Student: A helical glutamine sits at the heart of this site on a MerR family transcriptional regulator from Actinomycetes, and I want to understand how an antibody Fv fits around it.

The target is: MRMKEMVQRTGVHERLLRYYEQQGLLAPTRLPSGYREYSDADVEAVRRIRSLLTAGLSTTVIAQVLPCVADDSDRLVPTCPDLVRRLQGERQRMTQEIEALQASRAMLDTVLNAAPSALASEHLQGV

The starting Fv is: VH: QITLKESGPTLVKPTQTLTLTCTVSGFSLTSYQVHWIRQPPGKALEWLGVILASGRTYYNAAFMSRLTITKDNSKNQVVLTMNNMDPVDTATYYCARTEAFTAQFHYWGQGTLVTVSS VL: DIQMTQSPSSLSASVGDRVTITCKASQDVRHNLAWYQQKPGKAPKLLIYDASYRATGVPDRFSGSGYGTDFTFTISSLQPEDIATYFCQQANENPLTFGQGTKLEIK

Computed backbone of the complex, before any changes:
Amino acid sequence: MRMKEMVQRTGVHERLLRYYEQQGLLAPTRLPSGYREYSDADVEAVRRIRSLLTAGLSTTVIAQVLPCVADDSDRLVPTCPDLVRRLQGERQRMTQEIEALQASRAMLDTVLNAAPSALASEHLQGV
Amino acid sequence: QITLKESGPTLVKPTQTLTLTCTVSGFSLTSYQVHWIRQPPGKALEWLGVILASGRTYYNAAFMSRLTITKDNSKNQVVLTMNNMDPVDTATYYCARTEAFTAQFHYWGQGTLVTVSS
Amino acid sequence: DIQMTQSPSSLSASVGDRVTITCKASQDVRHNLAWYQQKPGKAPKLLIYDASYRATGVPDRFSGSGYGTDFTFTISSLQPEDIATYFCQQANENPLTFGQGTKLEIK
Repeated sequence: MRMKEMVQRTGVHERLLRYYEQQGLLAPTRLPSGYREYSDADVEAVRRIRSLLTAGLSTTVIAQVLPCVADDSDRLVPTCPDLVRRLQGERQRMTQEIEALQASRAMLDTVLNAAPSALASEHLQGV
Repeated sequence: QITLKESGPTLVKPTQTLTLTCTVSGFSLTSYQVHWIRQPPGKALEWLGVILASGRTYYNAAFMSRLTITKDNSKNQVVLTMNNMDPVDTATYYCARTEAFTAQFHYWGQGTLVTVSS
Repeated sequence: DIQMTQSPSSLSASVGDRVTITCKASQDVRHNLAWYQQKPGKAPKLLIYDASYRATGVPDRFSGSGYGTDFTFTISSLQPEDIATYFCQQANENPLTFGQGTKLEIK
């Protein structure tokens, strides 16, 4: 399929499809005319790439991950033990960042709770 | 135990083609990607490209027109070919490997200085 | 391409001093940042990966922090063997790019 149909089938803008190719995540066939020819396998690859980006992986890491995932009823299943360990590390890092953000929000709440009521009302009106 | 070693010519004339070989030990080229990185004297490192475990390659666009990376899995060799060498290409050339699922270089070859001059 | 800018370009410090080097990326690289040490005539050595984790065998005095575009590398107590050039590298996307380096000297 050509680029226009690929965009329609994946819901991914042409610029992102070209970016994925530049990053080495897609390798569509080139026709003698120079146009890209995408396959059904390329549609599945785009779906996997987007799921892995949502999981917080970089494009450099995703290039290594793609051989280590399989599809099972619309979910990605890791097939390599080292990938599971890497994903567990990413999850742990995300948990630590969530905890840091929660602590920062609690600090902000302490400051806001000390504010005089007249100032609190004025801030709402001013913005 | 994991090692990479660059080998090839140390002197190349302008317009000639450079061919460097990275010989690896302690890991399989079917499982890990290998990168080429160079450092001009006194300057920052420049990433040239990568060959994946699958054999797919990706090149820095600045070098793409004259750069080829190939490998022989059975010989544990990754080969850099760079056409139309110029004195500005004088640099130490490294091959390097990441750990799994990273793009950060845990293992480096010792490097080989390639001088491009008449 | 993501440009990596380090500060300072060089610095001089005494043994035992706390040393701080910064690295700024032109785009968000999340935690995908490495710090390397390079001594004259030698290949780079990875010190810090994923912004904050020490590589195997790296002494506890080396640390890193940051997320997104602003990163900090710290040597808590400078030792004589730490004379080197230090540089960052983004690992978020191709082409992989490196900072210009910070030359560290002991006075």

Tutor: That is Gln64, which meets VH Gln33, VH Phe101 and VH Thr102. The structures and binding outcomes here are all predictions, with no affinity measurements behind them. Numbering runs sequentially along each chain; antibody residues carry VH or VL, and the rest belong to the target.

Student: What does VL p.Arg30Tyr do in CDR-L1?

Tutor: It is disfavored by the calculation, so the start remains our reference, the best design so far. VL Arg30 hydrogen-bonds to the backbone of Gly56 and Leu57 in a target loop. With tyrosine, no reliable binding arrangement emerges, perhaps because a rigid ring cannot reproduce arginine's flexible reach.

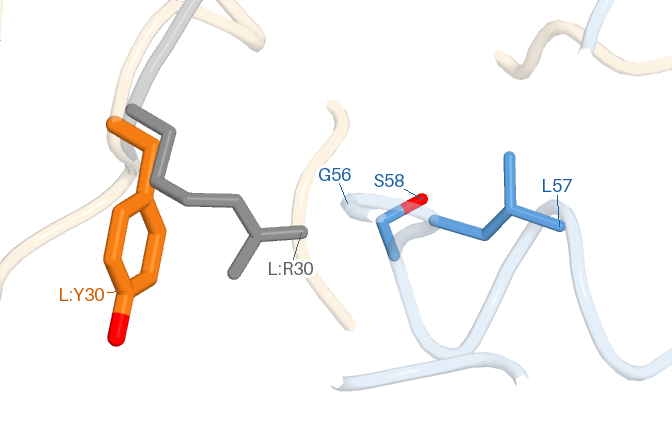
VL p.Arg30Tyr beside Gly56, Leu57 and Ser58, with the old side chain gray, the new one orange and target residues blue. These views use one predicted model apiece and draw its polar contacts as dashes; the discussion ignores those that don't recur across predictions.

Student: And VL p.Arg30Gln?

Tutor: That also comes out behind the reference in the prediction, again with an uncertain placement. Glutamine can donate hydrogen bonds but is shorter and neutral, suggesting that length or positive charge matters at this loop.

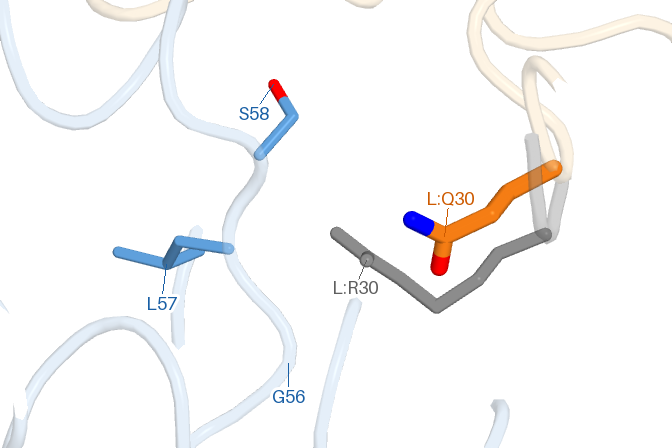
VL p.Arg30Gln with target Gly56, Leu57 and Ser58.

Student: How about VH p.Gln33Thr in CDR-H1?

Tutor: The prediction is about level, and the reference stays. Threonine rests against Gln64 as glutamine does, so a smaller side chain seems sufficient. Elsewhere, VL Arg30 loses its bond to Leu57 without evident cost.

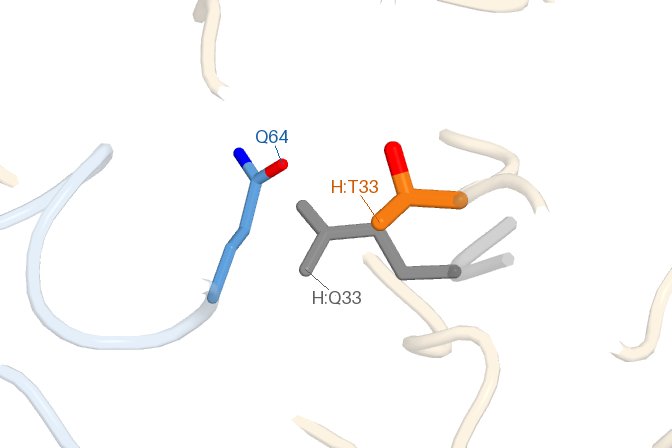
VH p.Gln33Thr next to target Gln64.

Student: What happens with VL p.Asn94Phe in CDR-L3?

Tutor: This swap is expected to enhance affinity and enters the reference. The backbone hydrogen bond to Gln23 persists, while the ring adds packing against Gln23 and Thr60. Even polar residues offer carbon surfaces, and covering them plausibly explains the gain. VH Tyr58 also gains packing and a hydrogen bond with Gln22, while VL Arg30 lets go of Leu57.

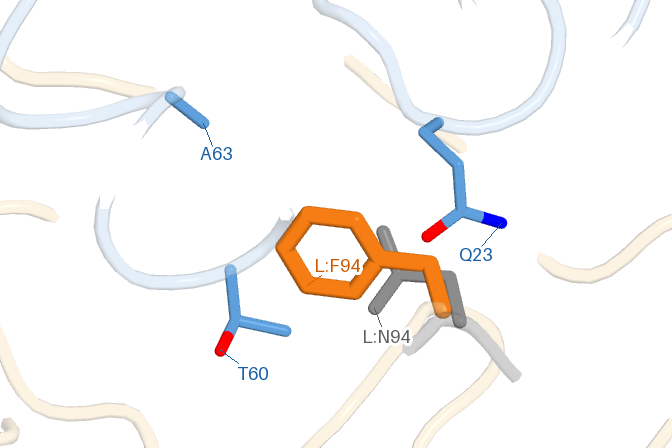
VL p.Asn94Phe among target Gln23, Thr60 and Ala63.

Student: And VH p.Thr102Phe in CDR-H3?

Tutor: It comes out ahead in the prediction, so the reference now carries both phenylalanines. The backbone still bonds to Gln64, and the new ring lies against Arg86. Aromatic faces suit arginine's flat, charged end, which may be the benefit. The bond from VL Arg30 to Leu57 returns too.

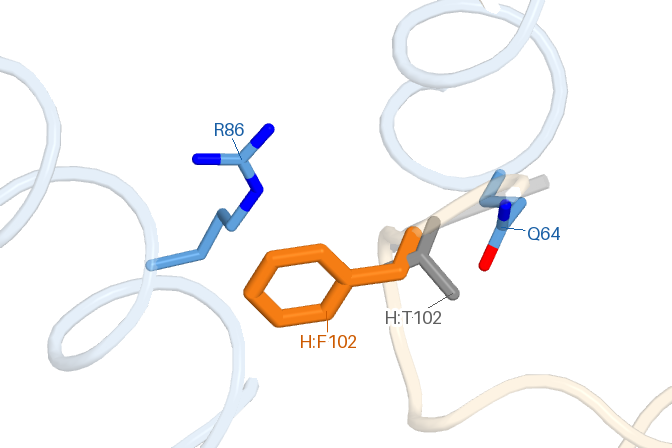
VH p.Thr102Phe with target Gln64 and Arg86.

Student: How does VL p.Arg30Phe fare?

Tutor: It is expected to reduce affinity and is set aside. The bonds to Gly56 and Leu57 disappear, and the ring finds no lasting contact. Phenylalanine's side chain has no hydrogen-bond donor to offer that backbone.

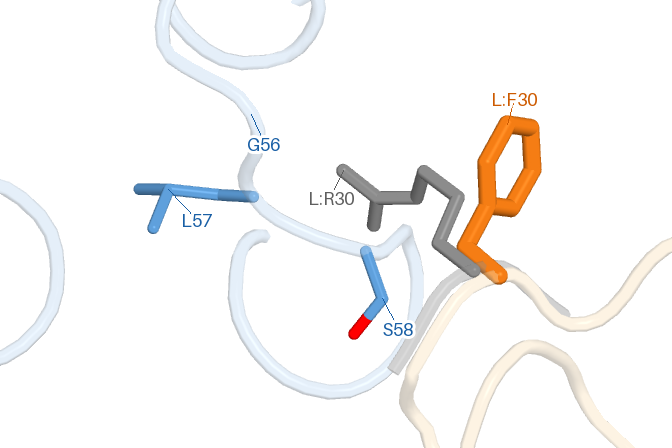
VL p.Arg30Phe beside target Gly56, Leu57 and Ser58.

Student: What about VL p.Arg30Leu/p.His31Trp/p.Ala91Leu, across CDR-L1 and CDR-L3?

Tutor: This mutant falls far behind the reference in the prediction, with no dependable bound structure. In the reference, VL Arg30 holds the target loop, VL His31 hydrogen-bonds to Glu90 and Arg93, and the VL Ala91 backbone bonds to Thr60. Lost polar contacts or crowding could be responsible, but no single swap can be blamed.

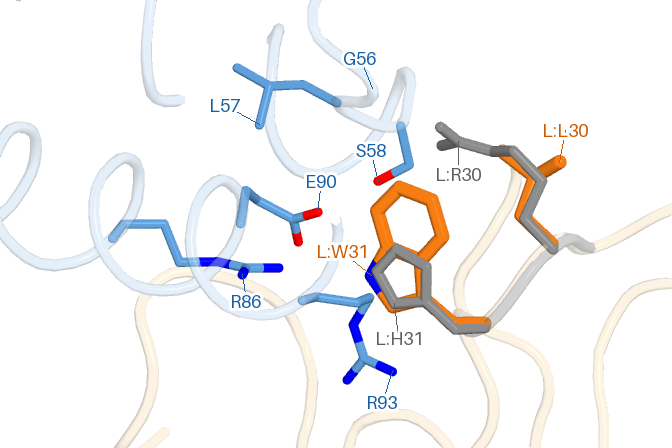
VL p.Arg30Leu/p.His31Trp laid onto the reference pose, near target Gly56, Leu57, Glu90 and Arg93.

Student: What comes of VL p.Asn92Gln in CDR-L3?

Tutor: The calculation finds little difference, leaving the reference unchanged. Hydrogen bonding to Thr59 uses this position's backbone, so it survives the longer side chain. Glutamine adds packing against Ser58, while VL Arg30 settles against Gly56 and loses its Leu57 bond.

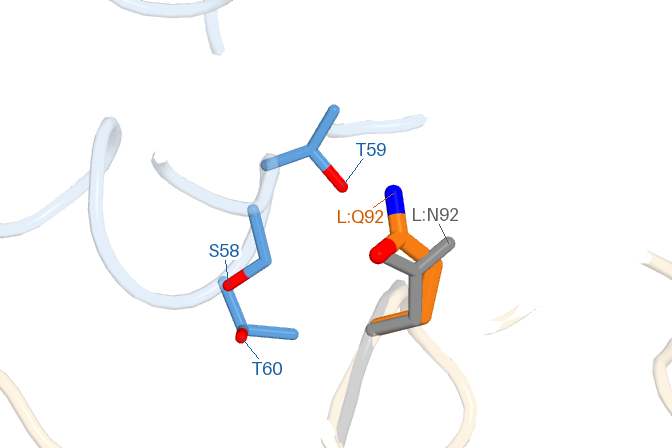
VL p.Asn92Gln with target Ser58, Thr59 and Thr60.

Student: And VL p.Ala91Tyr/p.Asn92Ser/p.Glu93Arg in the same loop?

Tutor: It is strongly disfavored by the calculation and is not kept. In the reference, this stretch bonds through its backbone to Thr60 and Thr59, and VL Glu93 both packs against and hydrogen-bonds to Tyr19. The mutant cannot be placed with confidence. Added bulk or the charge reversal might disrupt the fit, but their effects are not separated.

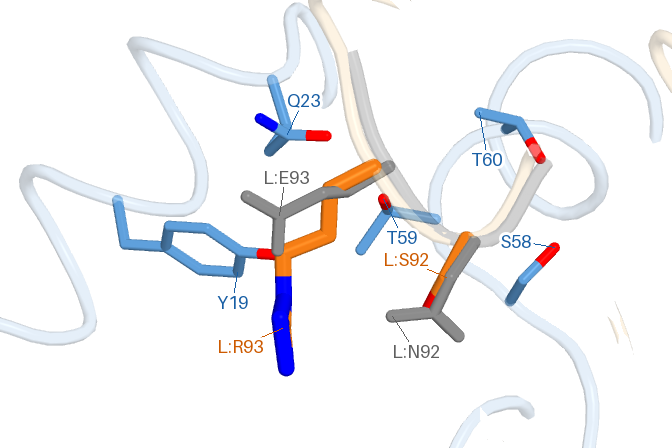
VL p.Asn92Ser/p.Glu93Arg laid onto the reference pose, near target Tyr19, Gln23, Thr59 and Thr60.

Student: What does VL p.Ser52Gly do in CDR-L2?

Tutor: Predicted binding is essentially unchanged, and the reference stands. Serine only grazes Arg93, and glycine makes no regular contact, so there is probably little to lose. The VL Arg30 bond to Leu57 drops out again.

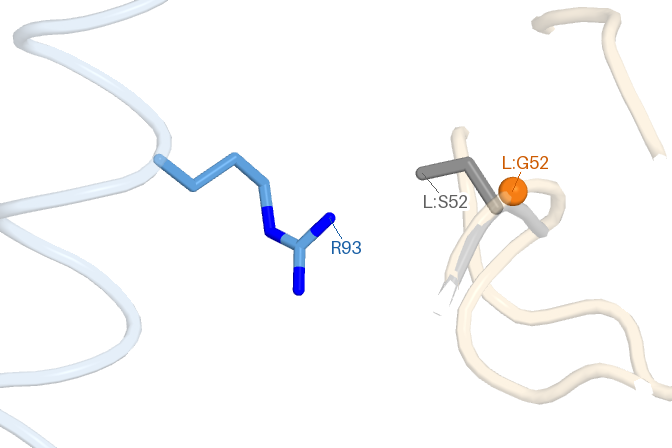
VL p.Ser52Gly near target Arg93.

Student: How about VH p.Tyr58Leu in CDR-H2?

Tutor: The calculation favors it, making it the new reference. Tyrosine touches Gly24 and hydrogen-bonds to its backbone; leucine gives up that bond and nestles against Gln23 and Gly24. A compact hydrophobic side chain may fit this helix end better. Meanwhile, VL Asp50 gains packing with Arg93, and VL Arg30 loses its Leu57 bond.

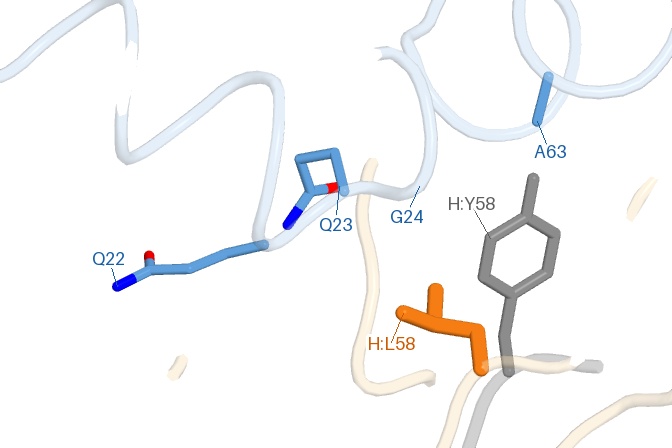
VH p.Tyr58Leu among target Gln22, Gln23, Gly24 and Ala63.

Student: And VH p.Gln33Glu?

Tutor: That comes out behind in the prediction, so glutamine stays. Both side chains lie against Gln64, and the contacts don't explain the difference. One possibility is the cost of partly burying a charge without a partner.

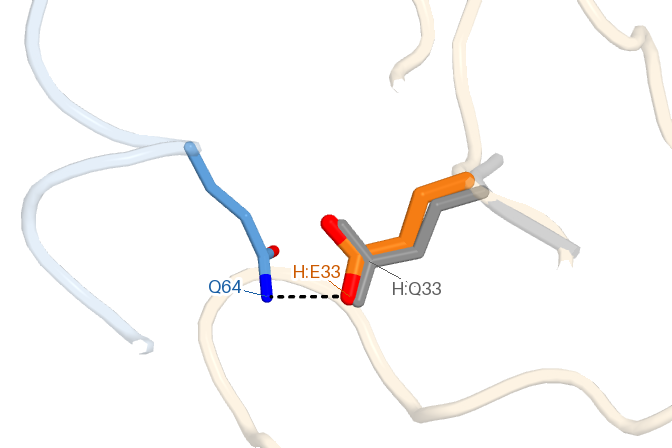
VH p.Gln33Glu next to target Gln64.

Student: What happens with VL p.Asp50Glu in CDR-L2?

Tutor: It roughly ties with the reference in the prediction and is not adopted. Aspartate forms salt bridges with Arg86 and Arg93, whereas glutamate keeps only the Arg86 bridge and stops packing against Arg93. Both sit near the like-charged Glu90, which may offset some of the attraction.

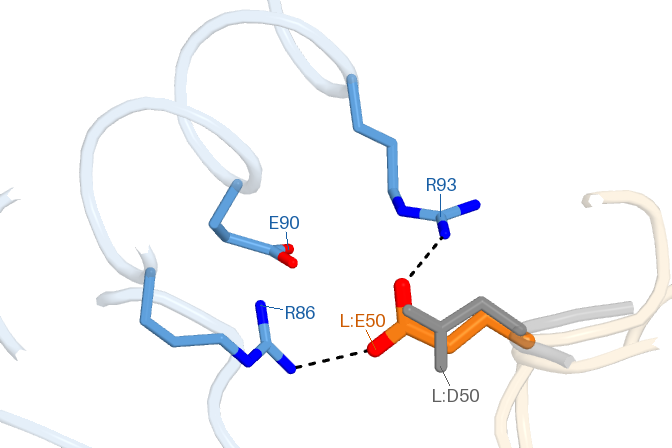
VL p.Asp50Glu with target Arg86, Glu90 and Arg93.

Student: How does VH p.Gln33Thr/p.Ser54Asp fare together with VL p.Ala91Thr?

Tutor: The combination is expected to enhance affinity, and all three swaps join the reference. VH Thr33 still meets Gln64, and VL Thr91 keeps the backbone bond to Thr60. In CDR-H2, VH Asp54 just brushes Pro67, where serine has no stable contact. VH Arg56 gains a bond to the Ala63 backbone, while VH Leu58 leaves Gly24 and VL Asp50 loses its Arg86 salt bridge. No swap earns individual credit, and VH p.Gln33Thr alone is neutral in the starting background.

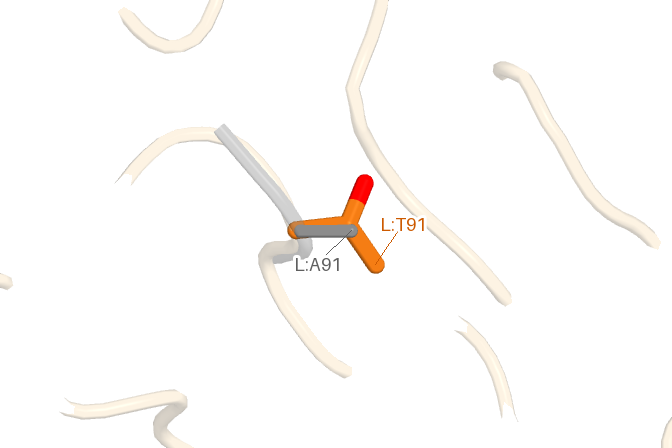
VL p.Ala91Thr, with no target residue close enough to be drawn.

Student: What about VL p.Phe94Pro?

Tutor: It is expected to reduce affinity sharply, so phenylalanine stays. Proline retains the backbone bond to Gln23 and contact with Gln23 and Thr60, so those contacts don't account for the drop. It may cover less surface or constrain the loop awkwardly.

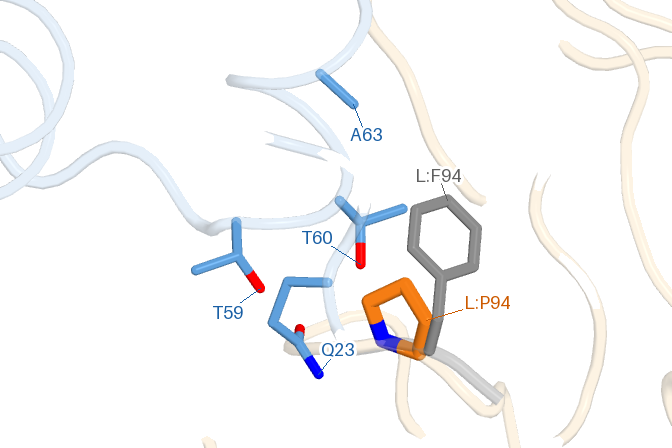
VL p.Phe94Pro among target Gln23, Thr59, Thr60 and Ala63.

Student: And VH p.Thr33His?

Tutor: The calculation disfavors it, and threonine remains. Histidine keeps the packing against Gln64 and even adds a hydrogen bond to it, so the contacts leave the loss unexplained. Accommodating the ring or stripping away its water might cost more than the bond returns.

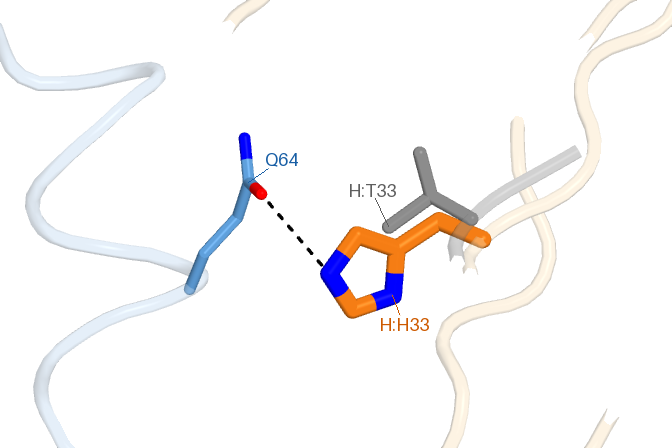
VH p.Thr33His next to target Gln64.

Student: Which design ranks highest overall?

Tutor: The one carrying VH p.Gln33Thr/p.Ser54Asp/p.Tyr58Leu/p.Thr102Phe and VL p.Ala91Thr/p.Asn94Phe. It comes out far ahead of the start in the prediction, with a confidently modelled interface.

Its sequence is: VH: QITLKESGPTLVKPTQTLTLTCTVSGFSLTSYTVHWIRQPPGKALEWLGVILADGRTLYNAAFMSRLTITKDNSKNQVVLTMNNMDPVDTATYYCARTEAFFAQFHYWGQGTLVTVSS VL: DIQMTQSPSSLSASVGDRVTITCKASQDVRHNLAWYQQKPGKAPKLLIYDASYRATGVPDRFSGSGYGTDFTFTISSLQPEDIATYFCQQTNEFPLTFGQGTKLEIK

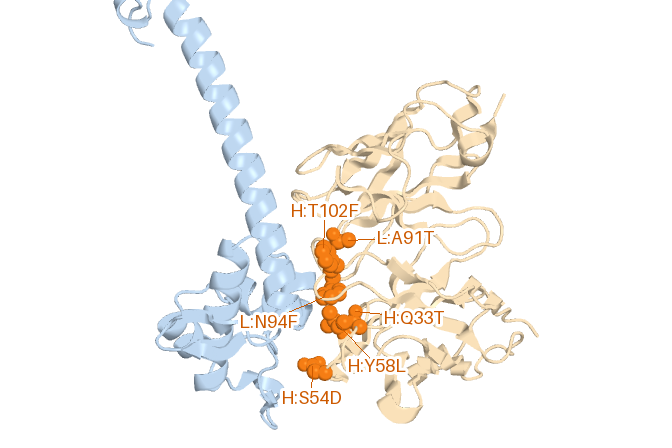
The whole final complex, with the target pale blue, the binder pale orange and side chains that differ from the start as orange spheres.

Student: So what does this target want from a binder?

Tutor: The predictions favor hydrophobic packing on its largely polar helices: aromatic rings at VL Phe94 against Gln23 and Thr60 and at VH Phe102 against Arg86, plus VH Leu58 against Gln23. VH Phe101, never varied here, lies among Gln64, Val65, Cys68, Asp82, Leu83 and Arg86. Backbone hydrogen bonds from CDR-H3 and CDR-L3 support that packing.

They also favor keeping VL Arg30 for the Gly56 backbone, over glutamine or an aromatic ring, and threonine or glutamine at VH position 33, over glutamate or histidine. VL His31 and VL Glu93 supply polar contacts to Arg93 and Tyr19, though neither is varied alone. The heaviest predicted penalties come from proline at VL position 94 and from combined, bulky changes to CDR-L1 and CDR-L3, so those are the swaps to avoid.